A nanobody against a response regulatory domain from Afipia

The starting design was a nanobody (VHH) modelled against a largely helical, leucine-rich face of a response regulatory domain-containing protein from Afipia. The structures and binding effects described here were all computed, and none was measured at the bench.

Target sequence: MGHALKQTVLVVEDDQLQRELVSLIFEESDLNVIQCRSAEAAAAVLEQTGGDLMLMFTNADLHGEMSGIELAWIAMERFPHIDVIVTSEQAIEDVPDNAMFMQKPWLPLEILRQAEISRQRHTVH

Starting nanobody: QVQLQESGGGLVQPGGSLRLSCAASGSLSSIRIVGWYRQPPGKQREWVATIVSSGRTVYADSVKGRFAISRDNAKNTVYLQMNDLKPEDTAVYYCNAVWRISESWGQGTQVTVSS

In silico complex, binder last:
């Protein structure tokens, strides 16, 4: 337990290019990234590794039966230590109060700033 | 602060090539992420390509296979090689550089692809 480990981010996005770009930006912040294409896959990751996640970045409009908003509620309720960012092209009022909304199109700087804020919250004393 | 200056734009026929340059003030090694963006006439700015400090790259579907982003740390410059240009590539092209939690934009260079 004496070795510093990279924090891990969960990226949930059905569009391959957006998923790859967001993941590359988080990796540039020296973070491990788990990529999911659906809310159902992300929910399974939360069940298995949610205790070790720093942040979840999810598109609101995912294919499948579960939306990214429903996924955000699950993360907030069951894993309150995870910082949650919900992104969409449209303004959404249904985002959990403790989650951050990031409207598309976003720029890399916005994601880098949130990564740093989340890292500071997860700094070991 | 890093200042950015684009160059290399111009008028070209369909199927032609251009190489855009984004020259940075100061050391490029401190710049974590460089992206090329474009704004077509009457449309919102859109992402084109990104290169990170490790040299990894990502491209928009509309340009993949035709455009190549690269960086030359010795010249403090990032390039966008544009091949097989099409009329829909007509836009003002901007570079964006990010270091830590700060960013700079260039003023843009016009690319016009016209038959």
């Amino acid at each position: 337990m004496g070795h510093a480990l990279k924090q891990t981010v969960l990226v949930v996005e059905d569009d391959q290019l957006q998923r790859e770009l967001v993941s590359l930006i988080f990796e540039e912040s020296d973070l491990n990234v788990i990529q999911c294409r659906s809310a159902e896959a992300a929910a399974a990751v939360l069940e298995q590794t949610g205790g070790d996640l720093m942040l979840m970045f999810t598109n609101a409009d995912l294919h499948g039966e579960m939306s990214g908003i429903e996924l955000a509620w699950i993360a907030m309720e069951r894993f309150p230590h995870i910082d949650v960012i919900v992104t969409s092209e449209q303004a959404i009022e249904d985002v959990p109060d403790n989650a951050m909304f990031m409207q598309k199109p976003w720029l890399p700087l916005e994601i880098l700033r949130q990564a740093e804020i989340s890292r500071q919250r997860h700094t070991v004393h | 602060q890093v200042q950015l200056q684009e160059s290399g734009g111009g008028l070209v026929q369909p199927g032609g090539s251009l190489r855009l340059s984004c020259a940075a003030s100061g050391s490029l090694s401190s710049i974590r992420i460089v992206g090329w963006y474009r704004q077509p006439p009457g449309k919102q700015r859109e992402w084109v390509a990104t290169i990170v400090s490790s040299g990894r790259t990502v491209y928009a579907d509309s340009v993949k296979g035709r455009f190549a982003i690269s960086r030359d740390n010795a010249k403090n410059t990032v390039y966008l090689q544009m091949n097989d240009l099409k009329p829909e590539d007509t836009a003002v092209y901007y570079c964006n550089a990010v270091w830590r939690i700060s960013e700079s934009w260039g003023q843009g260079t016009q690319v016009t692809v016209s038959s």

Numbering runs sequentially along each chain rather than following an antibody scheme, and every swap was in the nanobody. Its CDR2 lay along the target helix bearing L21, L24, E27 and E28, while CDR3 met a second helix at L109, L112 and R113. I33 of CDR1 reached both helices, and framework residues Y37 and W105 covered the target's loop residue L107. Each mutant was built on and compared with the template, meaning the best design up to that point.

The first mutant was I33L+R56P+Y59D+E103I. I33 had nestled among the target's I25, E28, P108 and L112, R56 had lain on L24 and formed a salt bridge with E27, Y59 had grazed L17, and E103 had rested on L109. Predicted binding was far weaker, and the complex could not be modelled reliably. Reshaping the central I33 or forcing proline into CDR2 could have been responsible, but the effects could not be separated.

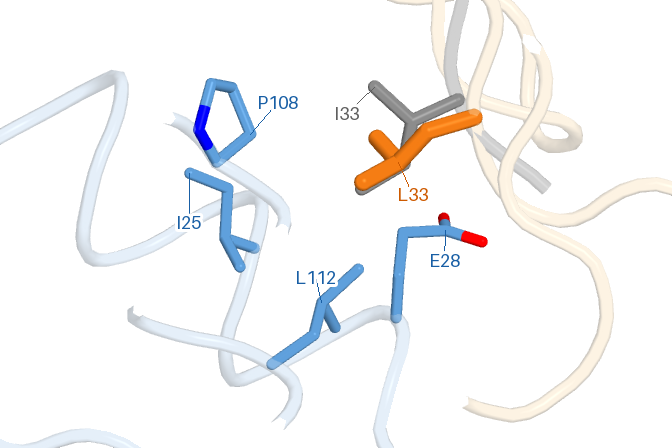
I33L is shown with target I25, E28, P108 and L112, with the old side chain gray, the new one orange and the target's residues blue. The close-ups each come from a single predicted structure, whose polar contacts are dashed; the description keeps to bonds found in a majority of the models.

I101T changed a CDR3 residue that had leaned on the target's R113. Predicted binding was essentially unchanged. Threonine only brushed L109, R113 and E116, suggesting that the isoleucine's contact had been worth little.

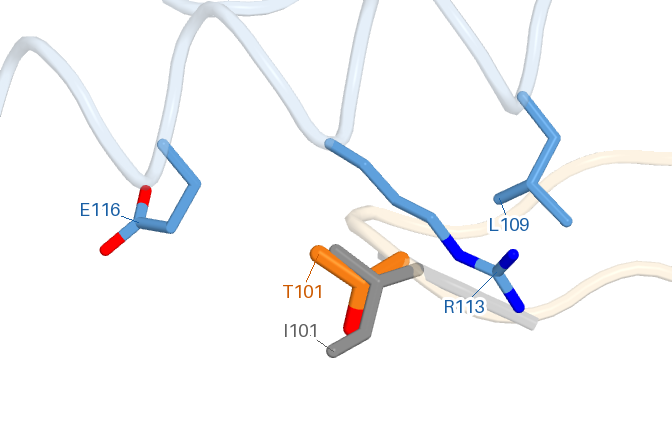
I101T is shown with target L109, R113 and E116.

In S54D+V58F+I101G+E103D, the replaced residues had skimmed the target's E28 (S54) or sat against L24 (V58), R113 (I101) and L109 (E103). The combination was predicted to weaken binding greatly. The nanobody shifted: F58 spread over target L17, E20, L21 and L24, and D103 hydrogen-bonded to the L109 backbone. R32 traded its bond to the E28 backbone for a salt bridge with E27, and I33 slid from I25 and P108 onto L24. The new contacts apparently did not make up for the original seating.

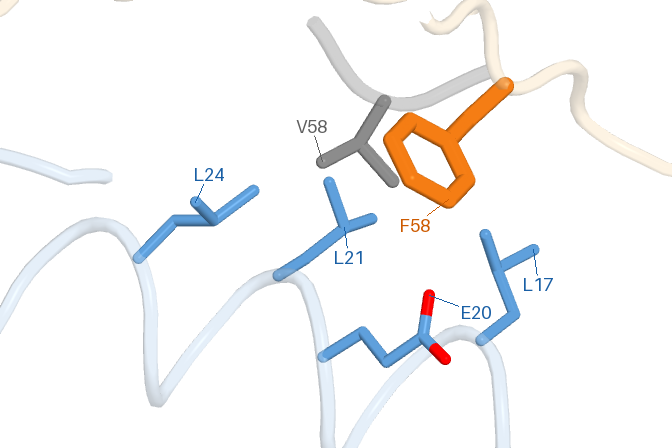
V58F is shown with target L17, E20, L21 and L24.

I101L returned to the isoleucine lying against the target's R113. This swap was predicted to strengthen binding, and it became the template. Leucine contacted L112 and E116 as well as R113. Branching one carbon farther from the backbone probably let it reach more of the helix, including the nonpolar stems of the charged side chains.

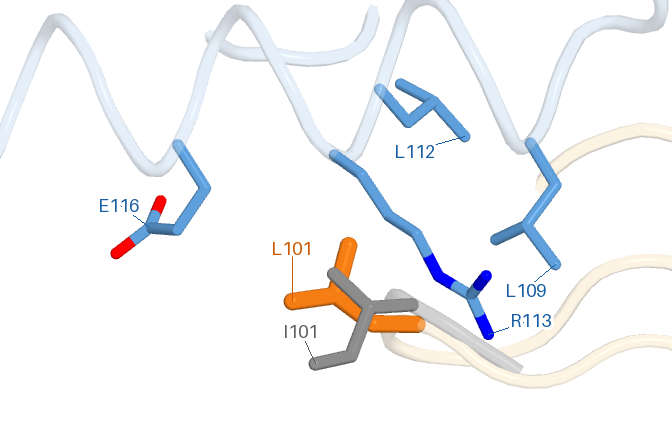
I101L is shown with target L109, L112, R113 and E116.

Next came V52I+R56I+L101G+E103D. On the target, V52 had touched L24 and E28, R56 had engaged L24 and E27, L101 had spanned L112, R113 and E116, and E103 had met L109. Predicted binding fell sharply, with no dependable placement of the nanobody. Removing the leucine side chain while altering CDR2 may have loosened the hold on both helices.

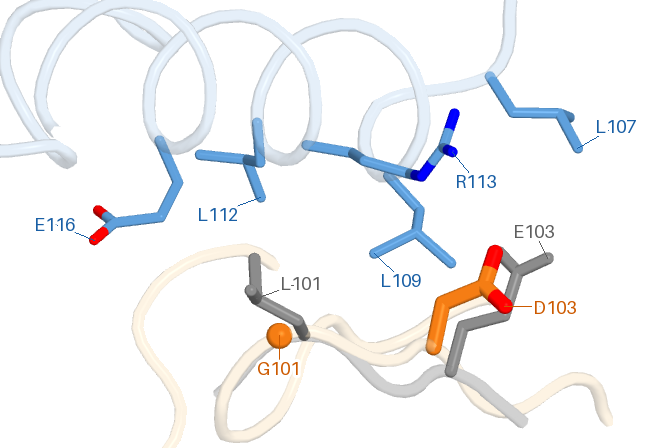
L101G and E103D are shown with target L107, L109, L112, R113 and E116.

E103D alone shortened the acidic side chain resting on the target's L109. Predicted binding was stronger, and the swap joined L101 in the template. Aspartate touched the same leucine, so the contacts did not explain the gain. A swap that helped alone had thus been hidden in two unfavorable combinations.

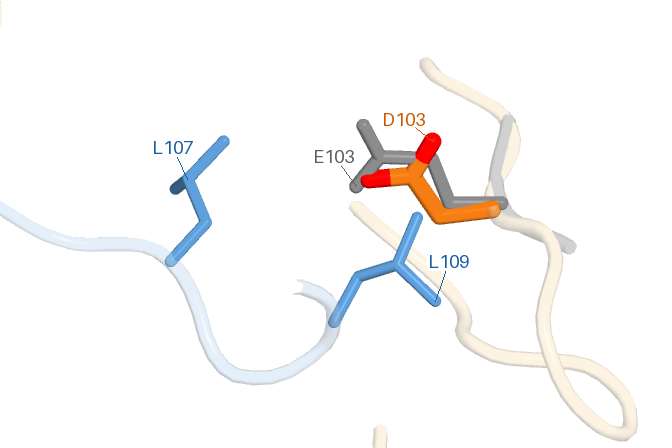
E103D is shown with target L107 and L109.

R32F+Y59M+V98E+S102W followed. In this template R32 had hydrogen-bonded to the target's E28 backbone and S29 and lain against L112. V98 had covered L109 and L112, while Y59 had only edged up to L17, and S102 to L109 and R113. The mutant was predicted to weaken binding. F32 made no hydrogen bonds and scarcely reached E28, E98 sat among P108, L109 and L112, and M59 and W102 stayed peripheral. The lost bonds and a charge in a nonpolar patch were both plausible costs.

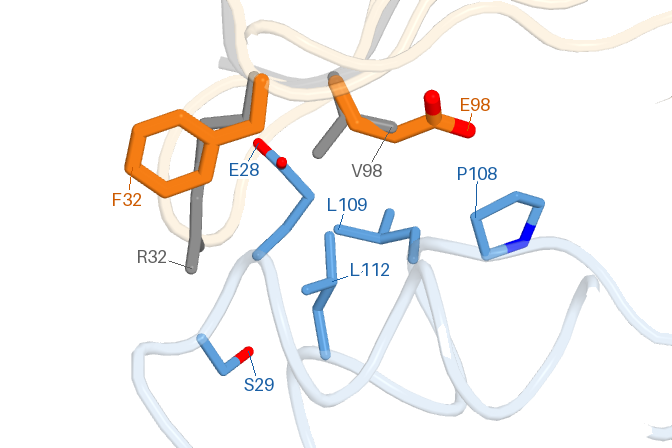
V98E and R32F are shown with target E28, S29, P108, L109 and L112.

S102R replaced the serine that had lightly touched the target's L109 and R113. It made no appreciable difference to predicted binding and was not kept. Arginine was just as marginal, as might be expected at the rim of an interface, although the nanobody's V98 lost contact with L109.

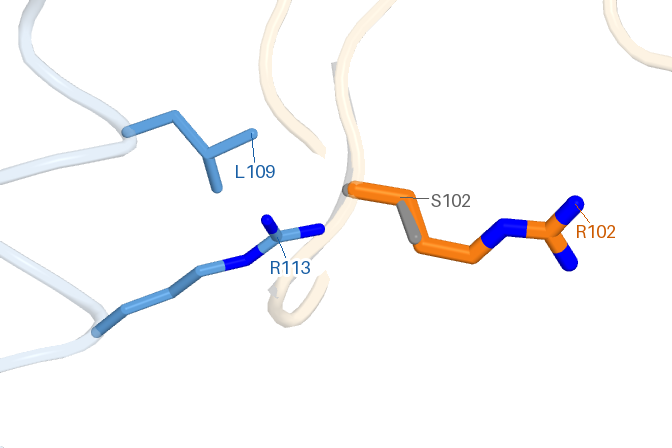
S102R is shown with target L109 and R113.

R32I+T50H+V98D+L101K altered R32, with its bonds to the target's E28 and S29; T50, which had sat on L21; V98, over L109 and L112; and L101, which had lain along L112, R113 and E116 and bonded to R113 through its own backbone. Binding was predicted to be much weaker, and no trustworthy complex emerged. Putting charged or bulkier polar groups against the target's leucines may have been costly, as may the loss of R32.

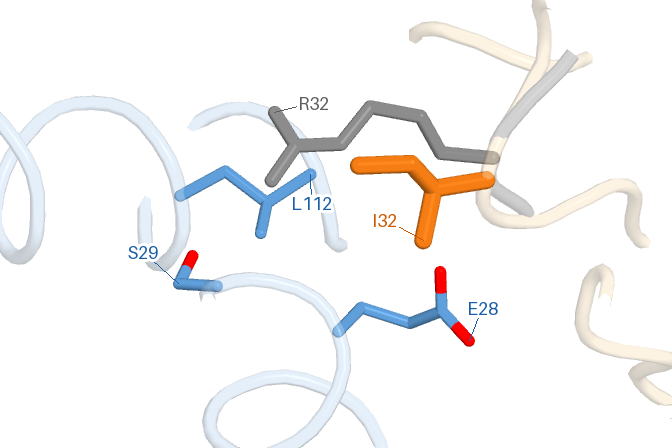
R32I is shown with target E28, S29 and L112, with the mutant laid onto the template's pose.

L101G by itself removed the side chain lying across the target's L112, R113 and E116. Predicted binding was weaker. Glycine kept the backbone hydrogen bond to R113 but none of the packing, which supported the idea that leucine's benefit came from its side chain. Added loop flexibility may also have hurt.

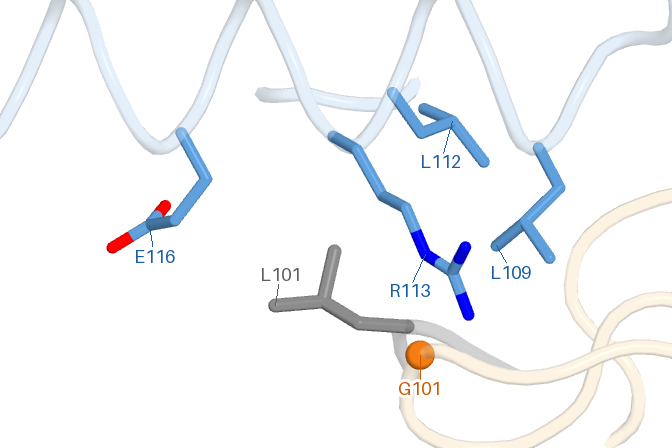
L101G is shown with target L109, L112, R113 and E116.

In S54Q+Y59M+S102V+D103V, only D103 had made a firm contact, with the target's L109; S54 had grazed E28, Y59 L17, and S102 L109 and R113. Together the swaps were predicted to weaken binding substantially. The new residues touched much the same places, but L101 lost its backbone bond to R113 and R32 came off L112. Adjacent beta-branched valines might have distorted CDR3, though no mutant isolated them.

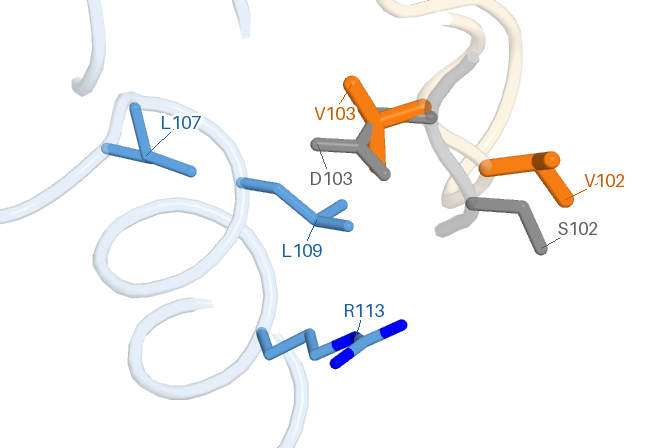
D103V and S102V are shown with target L107, L109 and R113.

T57A trimmed a CDR2 residue that had made no lasting contact with the target. Predicted binding stayed about level, and the template was retained. Alanine did not reach the target either, although the nanobody's V98 again slipped off L109.

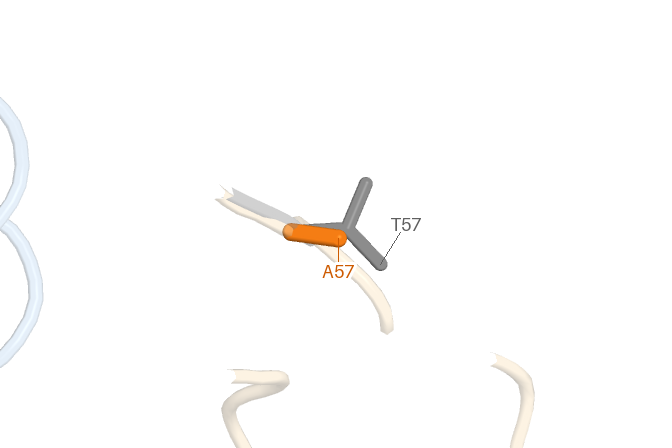
T57A is shown with no target residue near enough to be drawn.

The next mutant was I33N+V52Q+S53R+V98L. I33 had filled the space among the target's I25, E28, P108 and L112, V52 had here only skimmed L24 and E28, S53 had hydrogen-bonded to E28 through both backbone and side chain, and V98 had covered L109 and L112. Predicted binding was far weaker, and the binding position was uncertain. A polar amide in the nonpolar center and the loss of the serine hydroxyl were likely contributors.

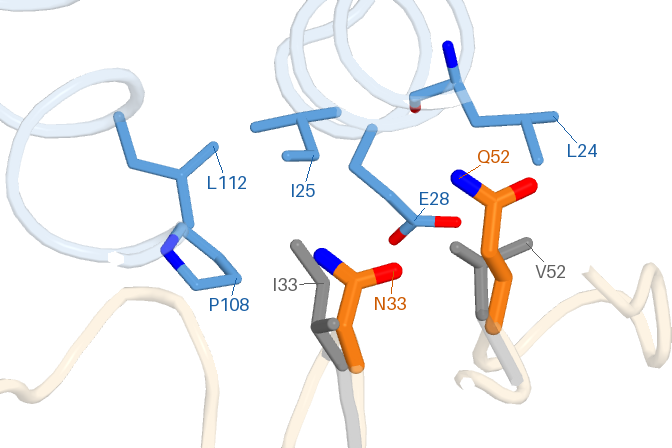
I33N and V52Q are shown with target L24, I25, E28, P108 and L112, with the mutant laid onto the template's pose.

R56K+T57A+V98T+R100G changed R56, which had lain on the target's L24 and paired with E27, and V98, over L109 and L112, along with two residues that had stood clear of the target. This set was predicted to strengthen binding, and all four swaps entered the template. K56 kept L24 without the salt bridge, and T98, shaped much like valine, kept both leucines. A57 and G100 remained out of contact. Elsewhere V58 gained target L17 and R32 lost its bond to S29. These contacts offered no clear explanation. T57A had been neutral alone, and none of the others was tested singly.

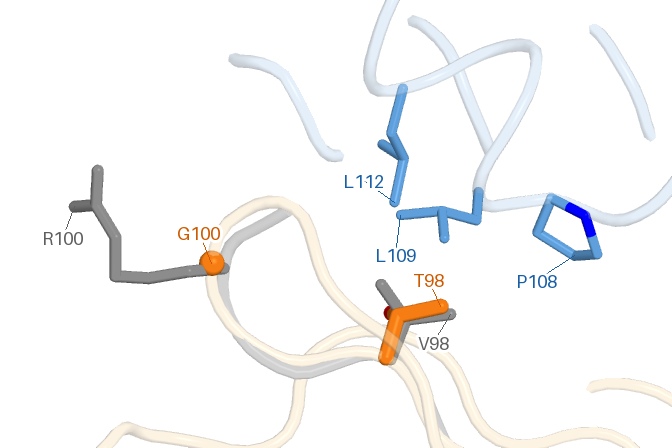
V98T and R100G are shown with target P108, L109 and L112.

V52I added a carbon to the valine now sitting on the target's L24. Predicted binding hardly moved, and valine stayed. Isoleucine also reached E28, K56 formed a salt bridge with E27, and V58 met L24, so additional contacts did not necessarily bring a gain.

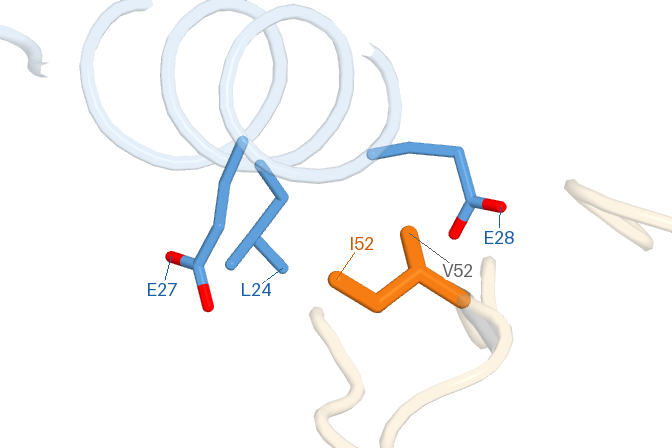
V52I is shown with target L24, E27 and E28.

V52W put a large aromatic ring in place of the same valine on the target's L24. The swap was predicted to weaken binding. Tryptophan touched L21, L24 and E28, but I33 lost L112, T50 lost L21, and S53 lost its backbone bond to E28. The ring probably pushed its neighbors off the target, at a site with room for isoleucine but not for this much bulk.

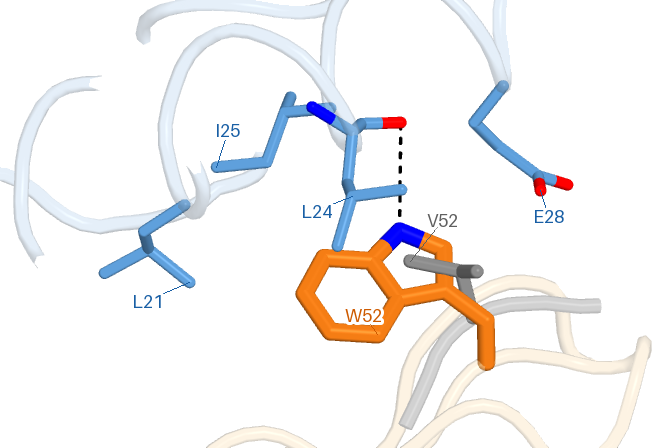
V52W is shown with target L21, L24, I25 and E28.

I33N+Y59M+S102R+D103K replaced I33 amid the target's I25, E28, P108 and L112, D103 on L109, and the lightly engaged Y59 (near L17) and S102 (near L109 and R113). Predicted binding dropped steeply, leaving no credible bound arrangement. S102R had been harmless alone, so suspicion fell mainly on the polar residue at 33 and the charge reversal at 103.

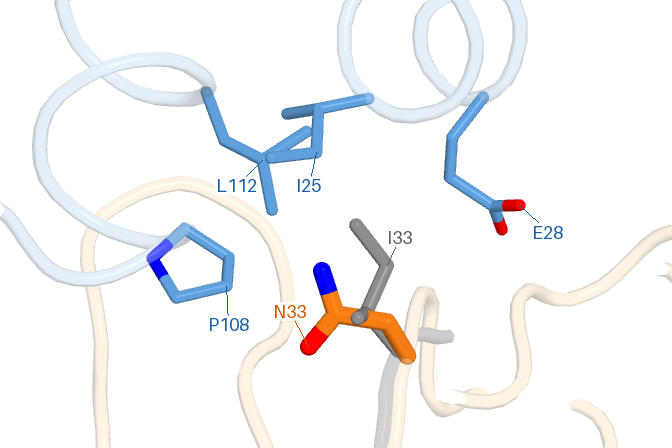
I33N is shown with target I25, E28, P108 and L112, with the mutant laid onto the template's pose.

The best design overall was R56K+T57A+V98T+R100G+I101L+E103D. Its interface was modelled with confidence, and its predicted binding was far stronger than that of the starting nanobody.

Final nanobody: QVQLQESGGGLVQPGGSLRLSCAASGSLSSIRIVGWYRQPPGKQREWVATIVSSGKAVYADSVKGRFAISRDNAKNTVYLQMNDLKPEDTAVYYCNATWGLSDSWGQGTQVTVSS

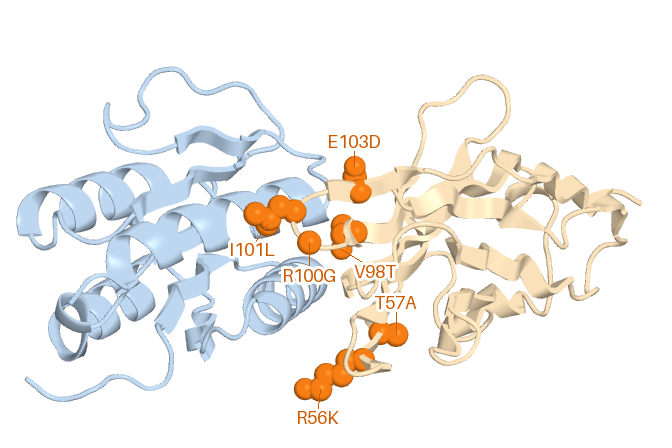
The whole final complex is shown with the target pale blue, the nanobody pale orange and the side chains that differ from the start as orange spheres.

The predictions favored a nanobody that covered the target's leucines with closely fitting side chains and hydrogen-bonded to its E28. The clearest preferences were in CDR3: leucine at 101 against target L112, R113 and E116, and aspartate rather than glutamate at 103 beside L109. Position 98 suited a small branched residue, valine or threonine, over L109 and L112, and position 52 suited valine or isoleucine on L24. I33 bridged the helices, while R32 and S53 bonded to E28; every mutant that changed any of them fared worse, though always with other swaps present. W47, T50 and V58 covered the target's L17 and L21 patch, and Y37 and W105 covered L107.

The predictions argued against tryptophan at 52 and glycine at 101 and, less directly, against a polar residue at 33, an acid at 98, or a nonpolar or positive residue at 103. The salt bridge to the target's E27 appeared dispensable, and positions 57 and 102 tolerated the single swaps tried. New contacts were not worth having when they displaced those at the center of the interface.